The target is a SnoaL-like protein from Nocardia.

Target sequence: MTTSTRTNAELAQAWLDALDNVDNFAPLCAPGAQVWHSNDNIWISFEKAIENVHTVGGLPTMTNRRFTVTDDGFLVQFSGELNGQKIHNTIIVRTENGFATHAEEYIGLELDPAVLGTVSNA

Starting nanobody, numbered sequentially along the chain: QVKLEESGGGLVQAGGSLRLSCAASGRTSSIYGNGWFRQTPGKERELVAAINTENGSTHYADSVKGRFTISRDNAKSTVYLQMNSLKPEDTAVYYCAAFLIFSWNFYWGPGTQVTVSS

Folding the sequences together gives this model.
Amino acid sequence: MTTSTRTNAELAQAWLDALDNVDNFAPLCAPGAQVWHSNDNIWISFEKAIENVHTVGGLPTMTNRRFTVTDDGFLVQFSGELNGQKIHNTIIVRTENGFATHAEEYIGLELDPAVLGTVSNA
Amino acid sequence: QVKLEESGGGLVQAGGSLRLSCAASGRTSSIYGNGWFRQTPGKERELVAAINTENGSTHYADSVKGRFTISRDNAKSTVYLQMNSLKPEDTAVYYCAAFLIFSWNFYWGPGTQVTVSS
């Protein structure tokens, strides 16, 4: 495993930029890096995840991108839309020696305002 | 979560046609793409065709371009593979797959056998 001199802040920005081209994730990750998603509670290799994204032609456009540096790495936050469903996501990334080793993605679904308007407090 | 069920496989003579269908049920709103993969004994599963559910873009393996067409009925959450000009080398188990955006992963149906006799 090679050592990188980049800071966690530099890694976090590069992570956000890679959302536009998932091929740019590979150089940010240690060999065998894993990603987890809250919707299925499954870890898969980042290499396999990228391959799957390529098969369907990439990711939807993401907005509102920002990051926070943490003691063990960084987190990134962003928003998107899929099939009319708005989402707000957080990815928590653990780093070692300047490379990502684990990423956990938490997916938040935004409620349709019309649904909120139909809720009753009888 | 998502359940996939293929149909339309069977035995056909070379030069013939088949149409495979895959109905999705459960949490279908997270599906961002669909695909068809195929596998012969002793070989790895290979991509045949994929379609993006948001913009409709498609991708085909070189071996099937011009002969196979993937399509999707979004209202029914159903994906199709029209297979024309079938060849004996198209013989395989065909798997429907759904790409779930929130997993960056494909989830698979049980598969349907397609056999093309010469």

All structures and shifts in binding described here are computed, and none has been checked by experiment.

The first mutant changes the binder's S to I at position 30, in CDR1, and F to M at position 99, in CDR3, and is predicted to stabilize the complex. Serine only grazes target L82, whereas isoleucine rests against target Q85. Methionine keeps the phenylalanine's contacts with target N52 and V56 but gives up V53. Extra nonpolar surface in CDR1 or a more flexible side chain in CDR3 could explain the gain. This mutant becomes the parent sequence.

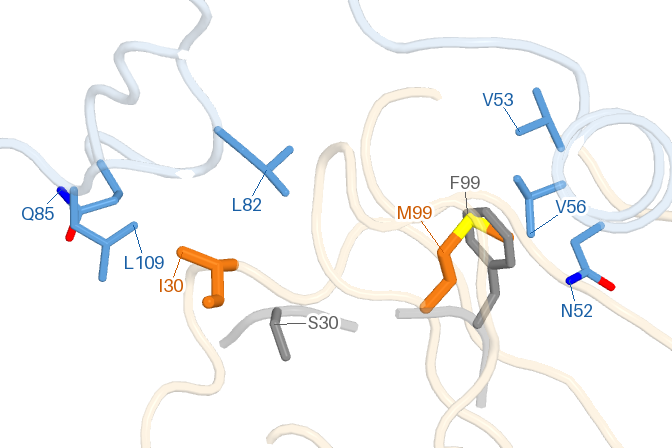
S to I at position 30 and F to M at position 99, with old side chains in gray, new ones in orange, and target residues including N52, V56 and Q85 in blue. In every panel, a dashed line is a polar contact in that particular model; a bond that most other predictions lack is treated as absent in the text.

In CDR2, A to I at position 50 and N to F at position 52 bring a large predicted loss. In the parent sequence, the alanine touches target T55 and the asparagine hydrogen-bonds to the backbone of target V56. Phenylalanine's side chain cannot make that bond, but the mutant has no reliable modelled placement, so the cause is uncertain.

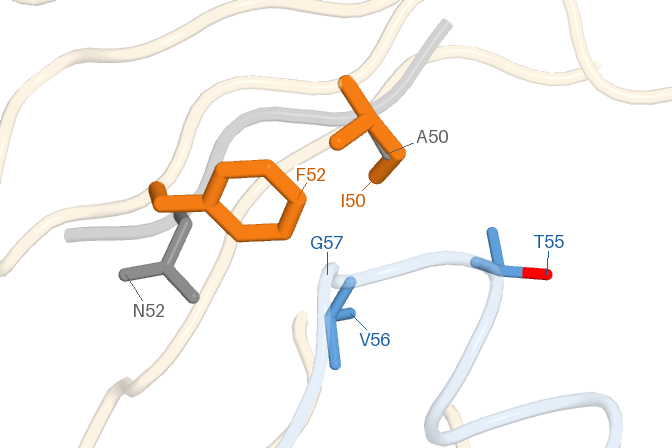
A to I at position 50 and N to F at position 52, beside target T55, V56 and G57.

Changing S to R at position 29 and Y to D at position 32 gives a mutant that ranks lower. Arginine keeps the backbone hydrogen bond to target N83 and adds a bond to Q85. The tyrosine, however, lies across target V56, G58, L59, P60 and L82, bonding to the backbone of G58 and L59, while aspartate reaches only L82. A short, charged side chain probably suits this largely nonpolar patch poorly.

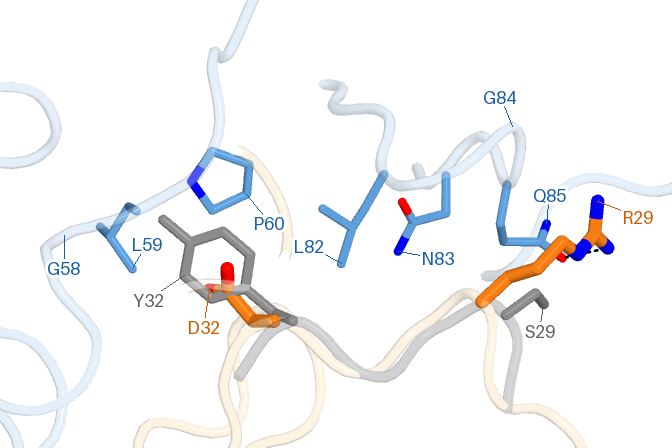
S to R at position 29 and Y to D at position 32, near target G58, P60, L82, N83 and Q85.

With I to L at position 30 and A to L at position 50, the next mutant outperforms the parent sequence in silico. Binder L30 keeps target Q85 and also reaches L109, while binder L50 stays against target T55. Elsewhere, the binder's E54 and H59 meet target P60 and V56, respectively. Either leucine may fill its space better, and both are carried forward.

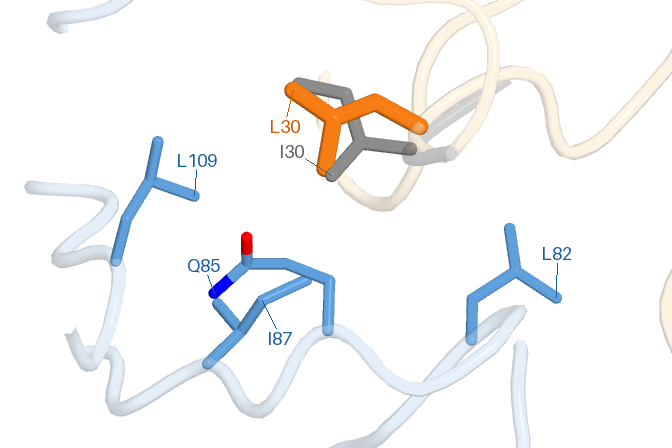
I to L at position 30, with target L82, Q85, I87 and L109.

S to R at position 29 returns alongside H to Y at position 59, and the ranking is essentially unchanged. Arginine adds hydrogen bonds to target Q85 and the G84 backbone, while tyrosine trades the histidine's contact with target V56 for a glancing one with T55. The effects may cancel, or both may be small. Neither change is kept.

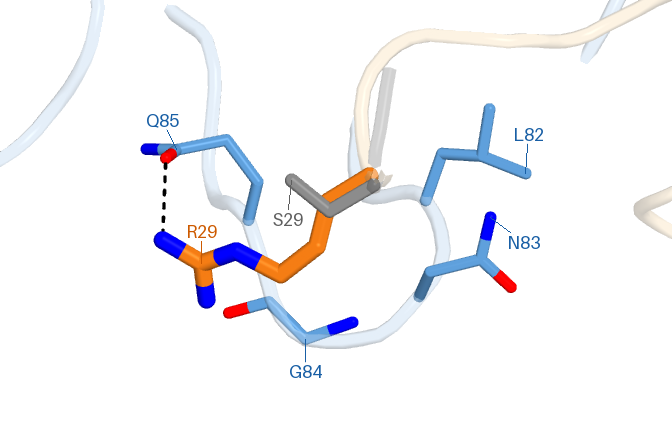
S to R at position 29, beside target L82, N83, G84 and Q85.

Y to W at position 32 and M to W at position 99 are predicted to destabilize the complex severely. Both original side chains lean on target V56, and the tyrosine also bonds to the target backbone nearby. Tryptophans may overcrowd this area, although there is no dependable model of the mutant complex to show it.

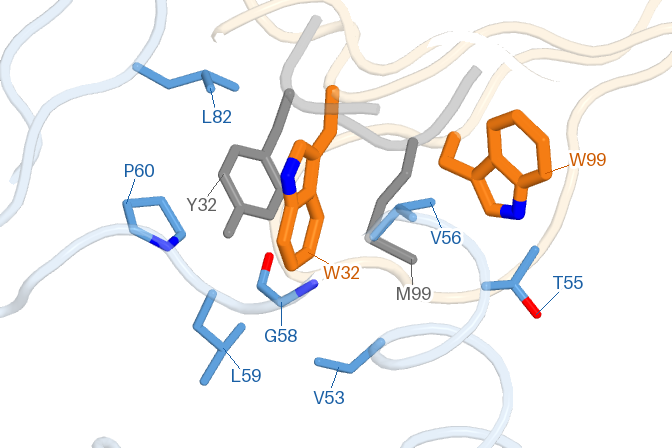
Y to W at position 32 and M to W at position 99, around target V53, V56, L59 and P60.

The mutant with Y to E at position 32 and I to Y at position 101 ranks far lower. Glutamate still touches target V56, P60 and L82 but loses the bonds to the G58 and L59 backbone. In CDR3, the new tyrosine meets target P60, L82 and I87, just as isoleucine does. Binder E54 also loses its bonds to target T61. Missing hydrogen bonds and a charge against nonpolar residues are plausible costs.

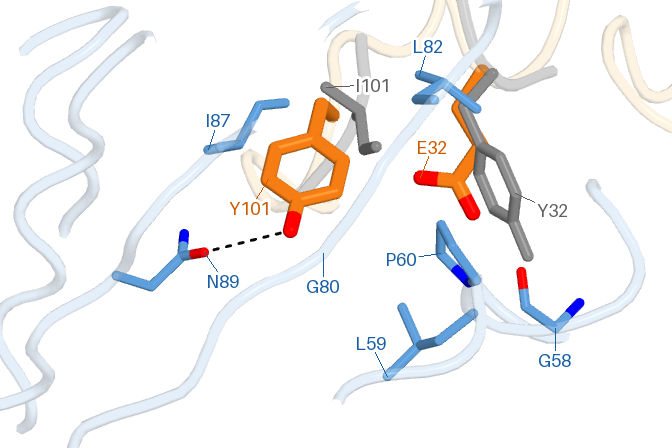
Y to E at position 32 and I to Y at position 101, with target G58, L59, P60, L82 and I87.

H to N at position 59 and Y to H at position 107 yield a predicted gain. Asparagine replaces a contact with target V56 by a hydrogen bond to the T55 backbone, and binder L50 now reaches target V56. At position 107, histidine lies against target D40 and bonds to it, as tyrosine does. The new backbone bond may help, though the changes cannot be judged separately. Both enter the parent sequence.

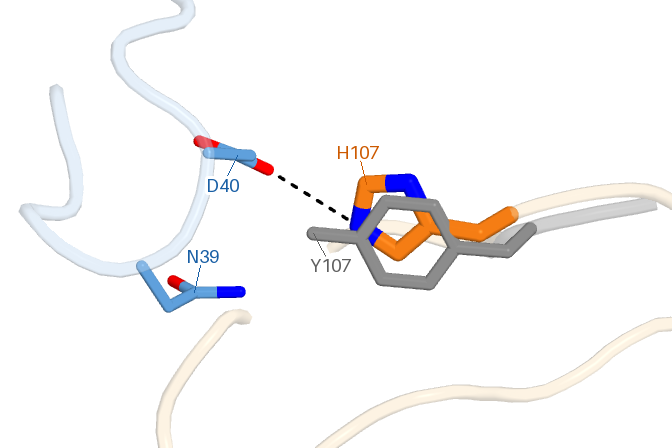
Y to H at position 107, next to target N39 and D40.

A large predicted loss follows L to S at position 30 and F to T at position 106. The leucine normally covers target Q85 and L109, and the CDR3 phenylalanine sits against the target's helical N52 and T55. Smaller, polar replacements would presumably leave both patches less covered, but the mutant cannot be placed on the target with confidence.

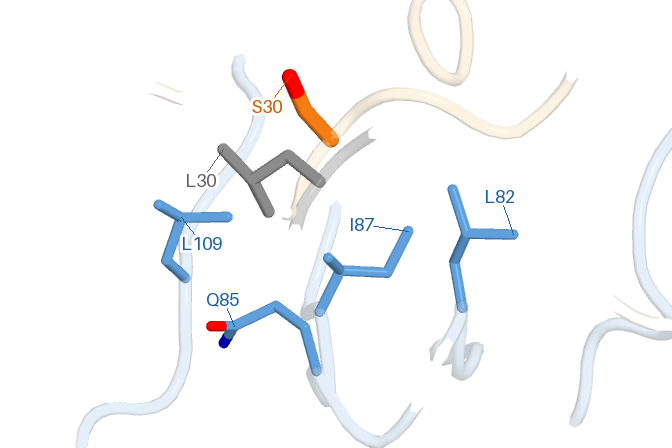
L to S at position 30, near target L82, Q85, I87 and L109.

Pairing L to V at position 30 with F to L at position 102 is inferior by the score. Valine holds on to target L109 but loses Q85. The phenylalanine, in CDR3, occupies a pocket lined by target P60, M62, F78, G80, I87 and N89, where leucine misses M62 and G80 and picks up I107. Both replacements are hydrophobic, which suggests that size and shape matter too.

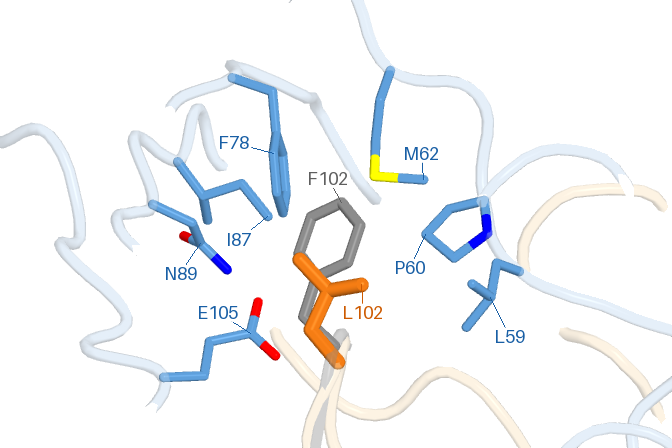
F to L at position 102, among target P60, M62, F78, I87 and N89.

With I to R at position 31 and I to L at position 101, the binder underperforms by a wide margin in silico. Position 31 goes from marginal contact to a backbone bond with target N83. Leucine keeps target L82 and I87, loses P60 and gains a backbone bond to N39. Meanwhile, binder R27, S29 and Y32 each lose an interaction, so a shift in how CDR1 sits may outweigh the new bonds.

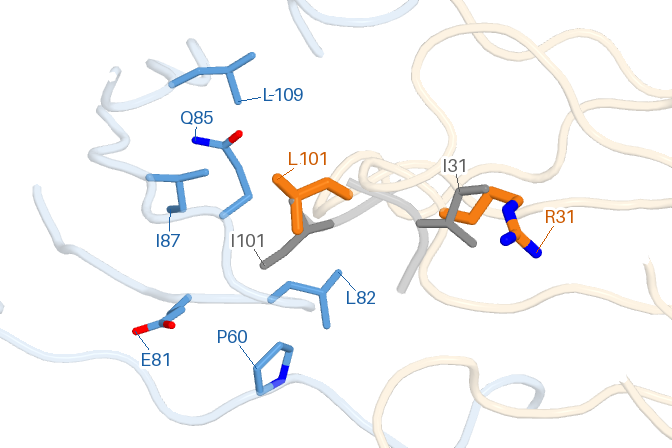
I to R at position 31 and I to L at position 101, with target P60, L82, Q85 and I87.

L to A at position 30, combined with F to L at position 102, ranks far below the parent sequence. Alanine loses target Q85 and L109 and merely brushes L82, while leucine's side chain meets only target M62, I87 and I107. This mutant differs from the valine version only at position 30, so its larger loss suggests that nonpolar reach there is valuable.

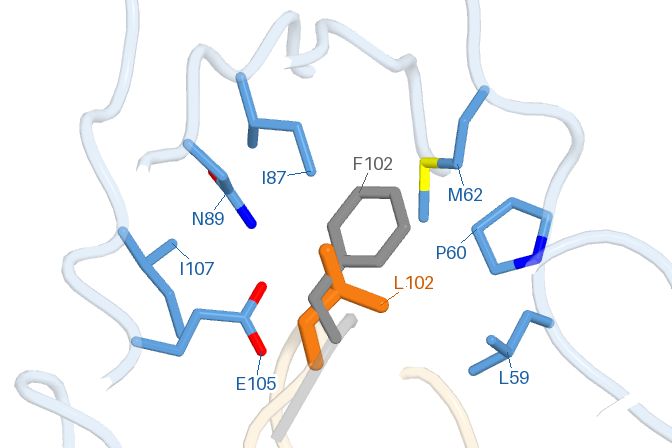
F to L at position 102, with target P60, M62, I87 and I107.

Next, I to F at position 31 and N to G at position 59 are predicted to destabilize the complex greatly. Like isoleucine, phenylalanine hardly engages target L82 and N83. Glycine gives up the bond to the target's T55 backbone, and binder E54 loses its bonds to target T61. A looser CDR2 is one possible reason, although the new ring could also disturb CDR1.

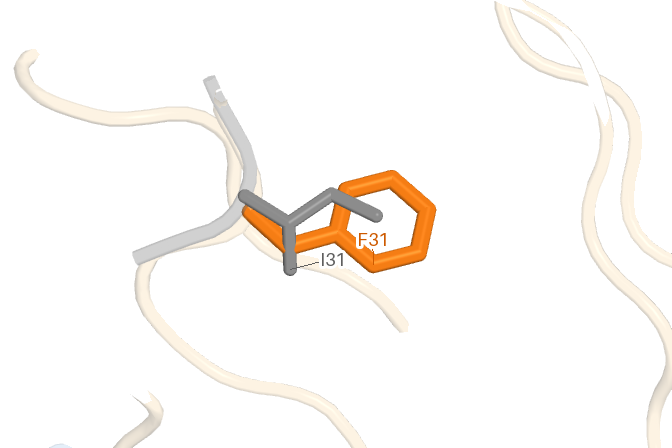
I to F at position 31, with no target residue close enough to be drawn.

Y to F at position 32 and N to D at position 52 produce a steep predicted loss. Phenylalanine preserves most of the ring's contacts but, lacking the hydroxyl, makes no bonds to the backbone of target G58 and L59. Aspartate loses the asparagine's bond to the backbone of target V56. Both changes remove a hydrogen-bond donor, which this stretch of target backbone appears to favor.

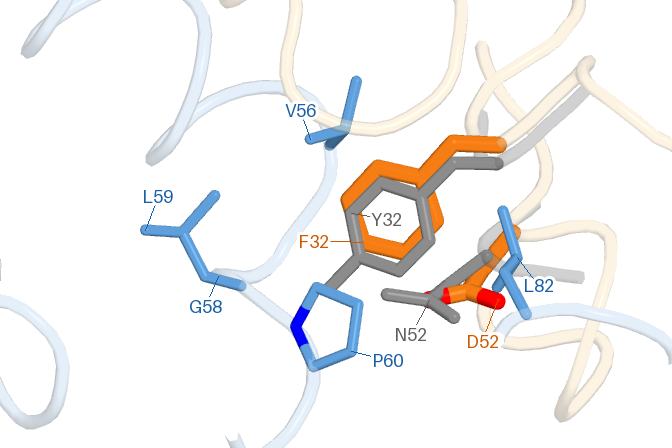
Y to F at position 32 and N to D at position 52, beside target V56, G58, L59 and P60.

The combination of Y to S at position 32 and F to P at position 102 is far inferior by the score. Of the tyrosine's partners, serine retains only target L82. Proline keeps a backbone bond to target H37 but exchanges the phenylalanine's pocket for target E105 and I107. Removing both aromatic rings probably sacrifices much of the buried surface.

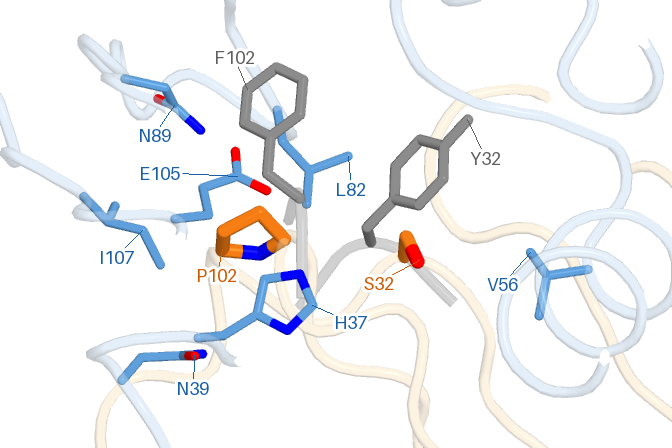
Y to S at position 32 and F to P at position 102, with target H37, L82, E105 and I107.

Changing T to W at position 53 and W to T at position 104 sends the design far lower in the ranking. Position 53, in CDR2, stays on the fringe near target N83. The original CDR3 tryptophan nestles among target F25, H37, A49, V53 and L59, whereas threonine instead meets target D40, I42 and I44. Vacating that mostly hydrophobic pocket is the likelier cost.

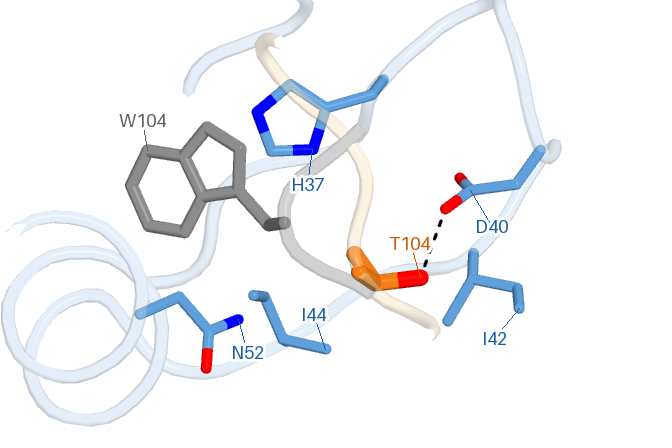
W to T at position 104, with the old binder laid onto the new pose, near target H37, D40, I42, I44 and N52.

A mutant carrying F to L at position 102 and W to H at position 104 heavily underperforms in silico. Leucine keeps only target P60 and I87, and the backbone bond to H37 is lost. Histidine bonds to target H37 and still touches A49 and V53, but falls short of F25 and L59. Both pockets seem underfilled.

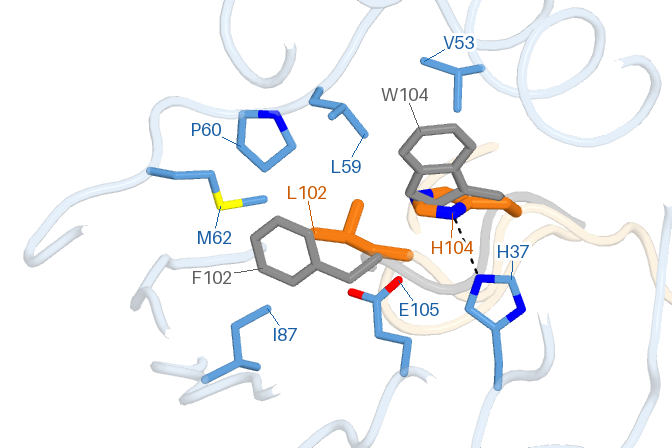
F to L at position 102 and W to H at position 104, among target H37, V53, L59, P60 and I87.

I to V at position 31 and Y to R at position 32 give a large predicted loss. Valine gains a backbone bond to target N83. Arginine covers much of the tyrosine's patch and bonds to the backbone of target G58, but no longer to that of L59, and binder E54 loses its bonds to target T61. A flexible, charged chain may be a poor substitute for the rigid ring.

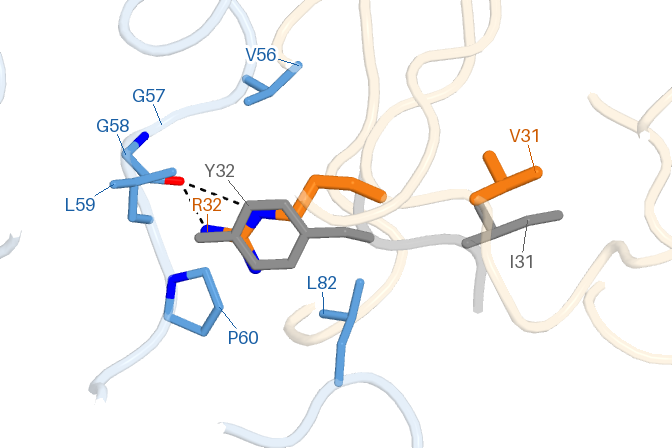
I to V at position 31 and Y to R at position 32, near target V56, G58, L59, P60 and L82.

The best design is therefore the eighth mutant, which ranks far higher than the start and has a confidently predicted interface. Its net changes are S to L at position 30, A to L at position 50, H to N at position 59, F to M at position 99 and Y to H at position 107.

Final sequence: QVKLEESGGGLVQAGGSLRLSCAASGRTSLIYGNGWFRQTPGKERELVALINTENGSTNYADSVKGRFTISRDNAKSTVYLQMNSLKPEDTAVYYCAAMLIFSWNFHWGPGTQVTVSS

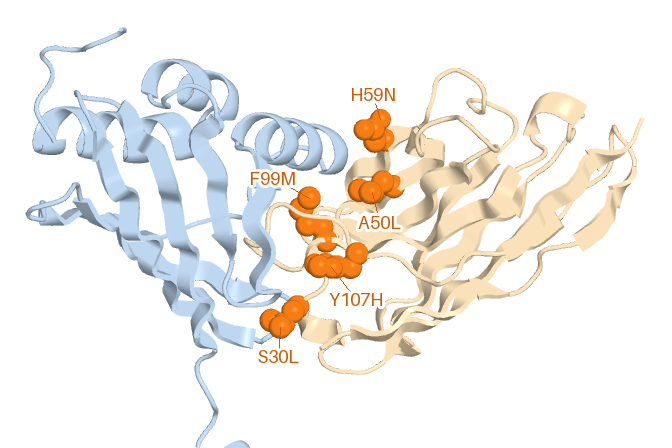
The whole final complex, with the target in pale blue, the binder in pale orange and side chains that differ from the start as orange spheres.

Because the changes come in pairs, what this target wants at any one position is an inference. The predictions chiefly favor a binder anchored by aromatic side chains. Binder F102 fills the pocket around target M62, F78 and I87, and binder W104 fills the one around target F25, V53 and L59. Binder Y32 offers both a ring for the patch at target P60 and a hydroxyl for the neighboring backbone. Every mutant that replaces one of these anchors ranks lower.

Around them, the predictions favor nonpolar side chains on the binder: leucine at 30 for target Q85 and L109, isoleucine at 101 for target P60, L82 and I87, and leucine at 50, methionine at 99 and phenylalanine at 106 along the target helix spanning N52 to V56. Asparagines at binder positions 52 and 59 supply hydrogen bonds to that helix's backbone, and histidine at 107 partners target D40.

The predictions disfavor shrinking the anchors or position 30, putting a charge at position 32, removing donors that face the target backbone, and crowding the area around target V56 with bigger rings. New hydrogen bonds at the rim, near target N83 and Q85, are not expected to make up for those losses.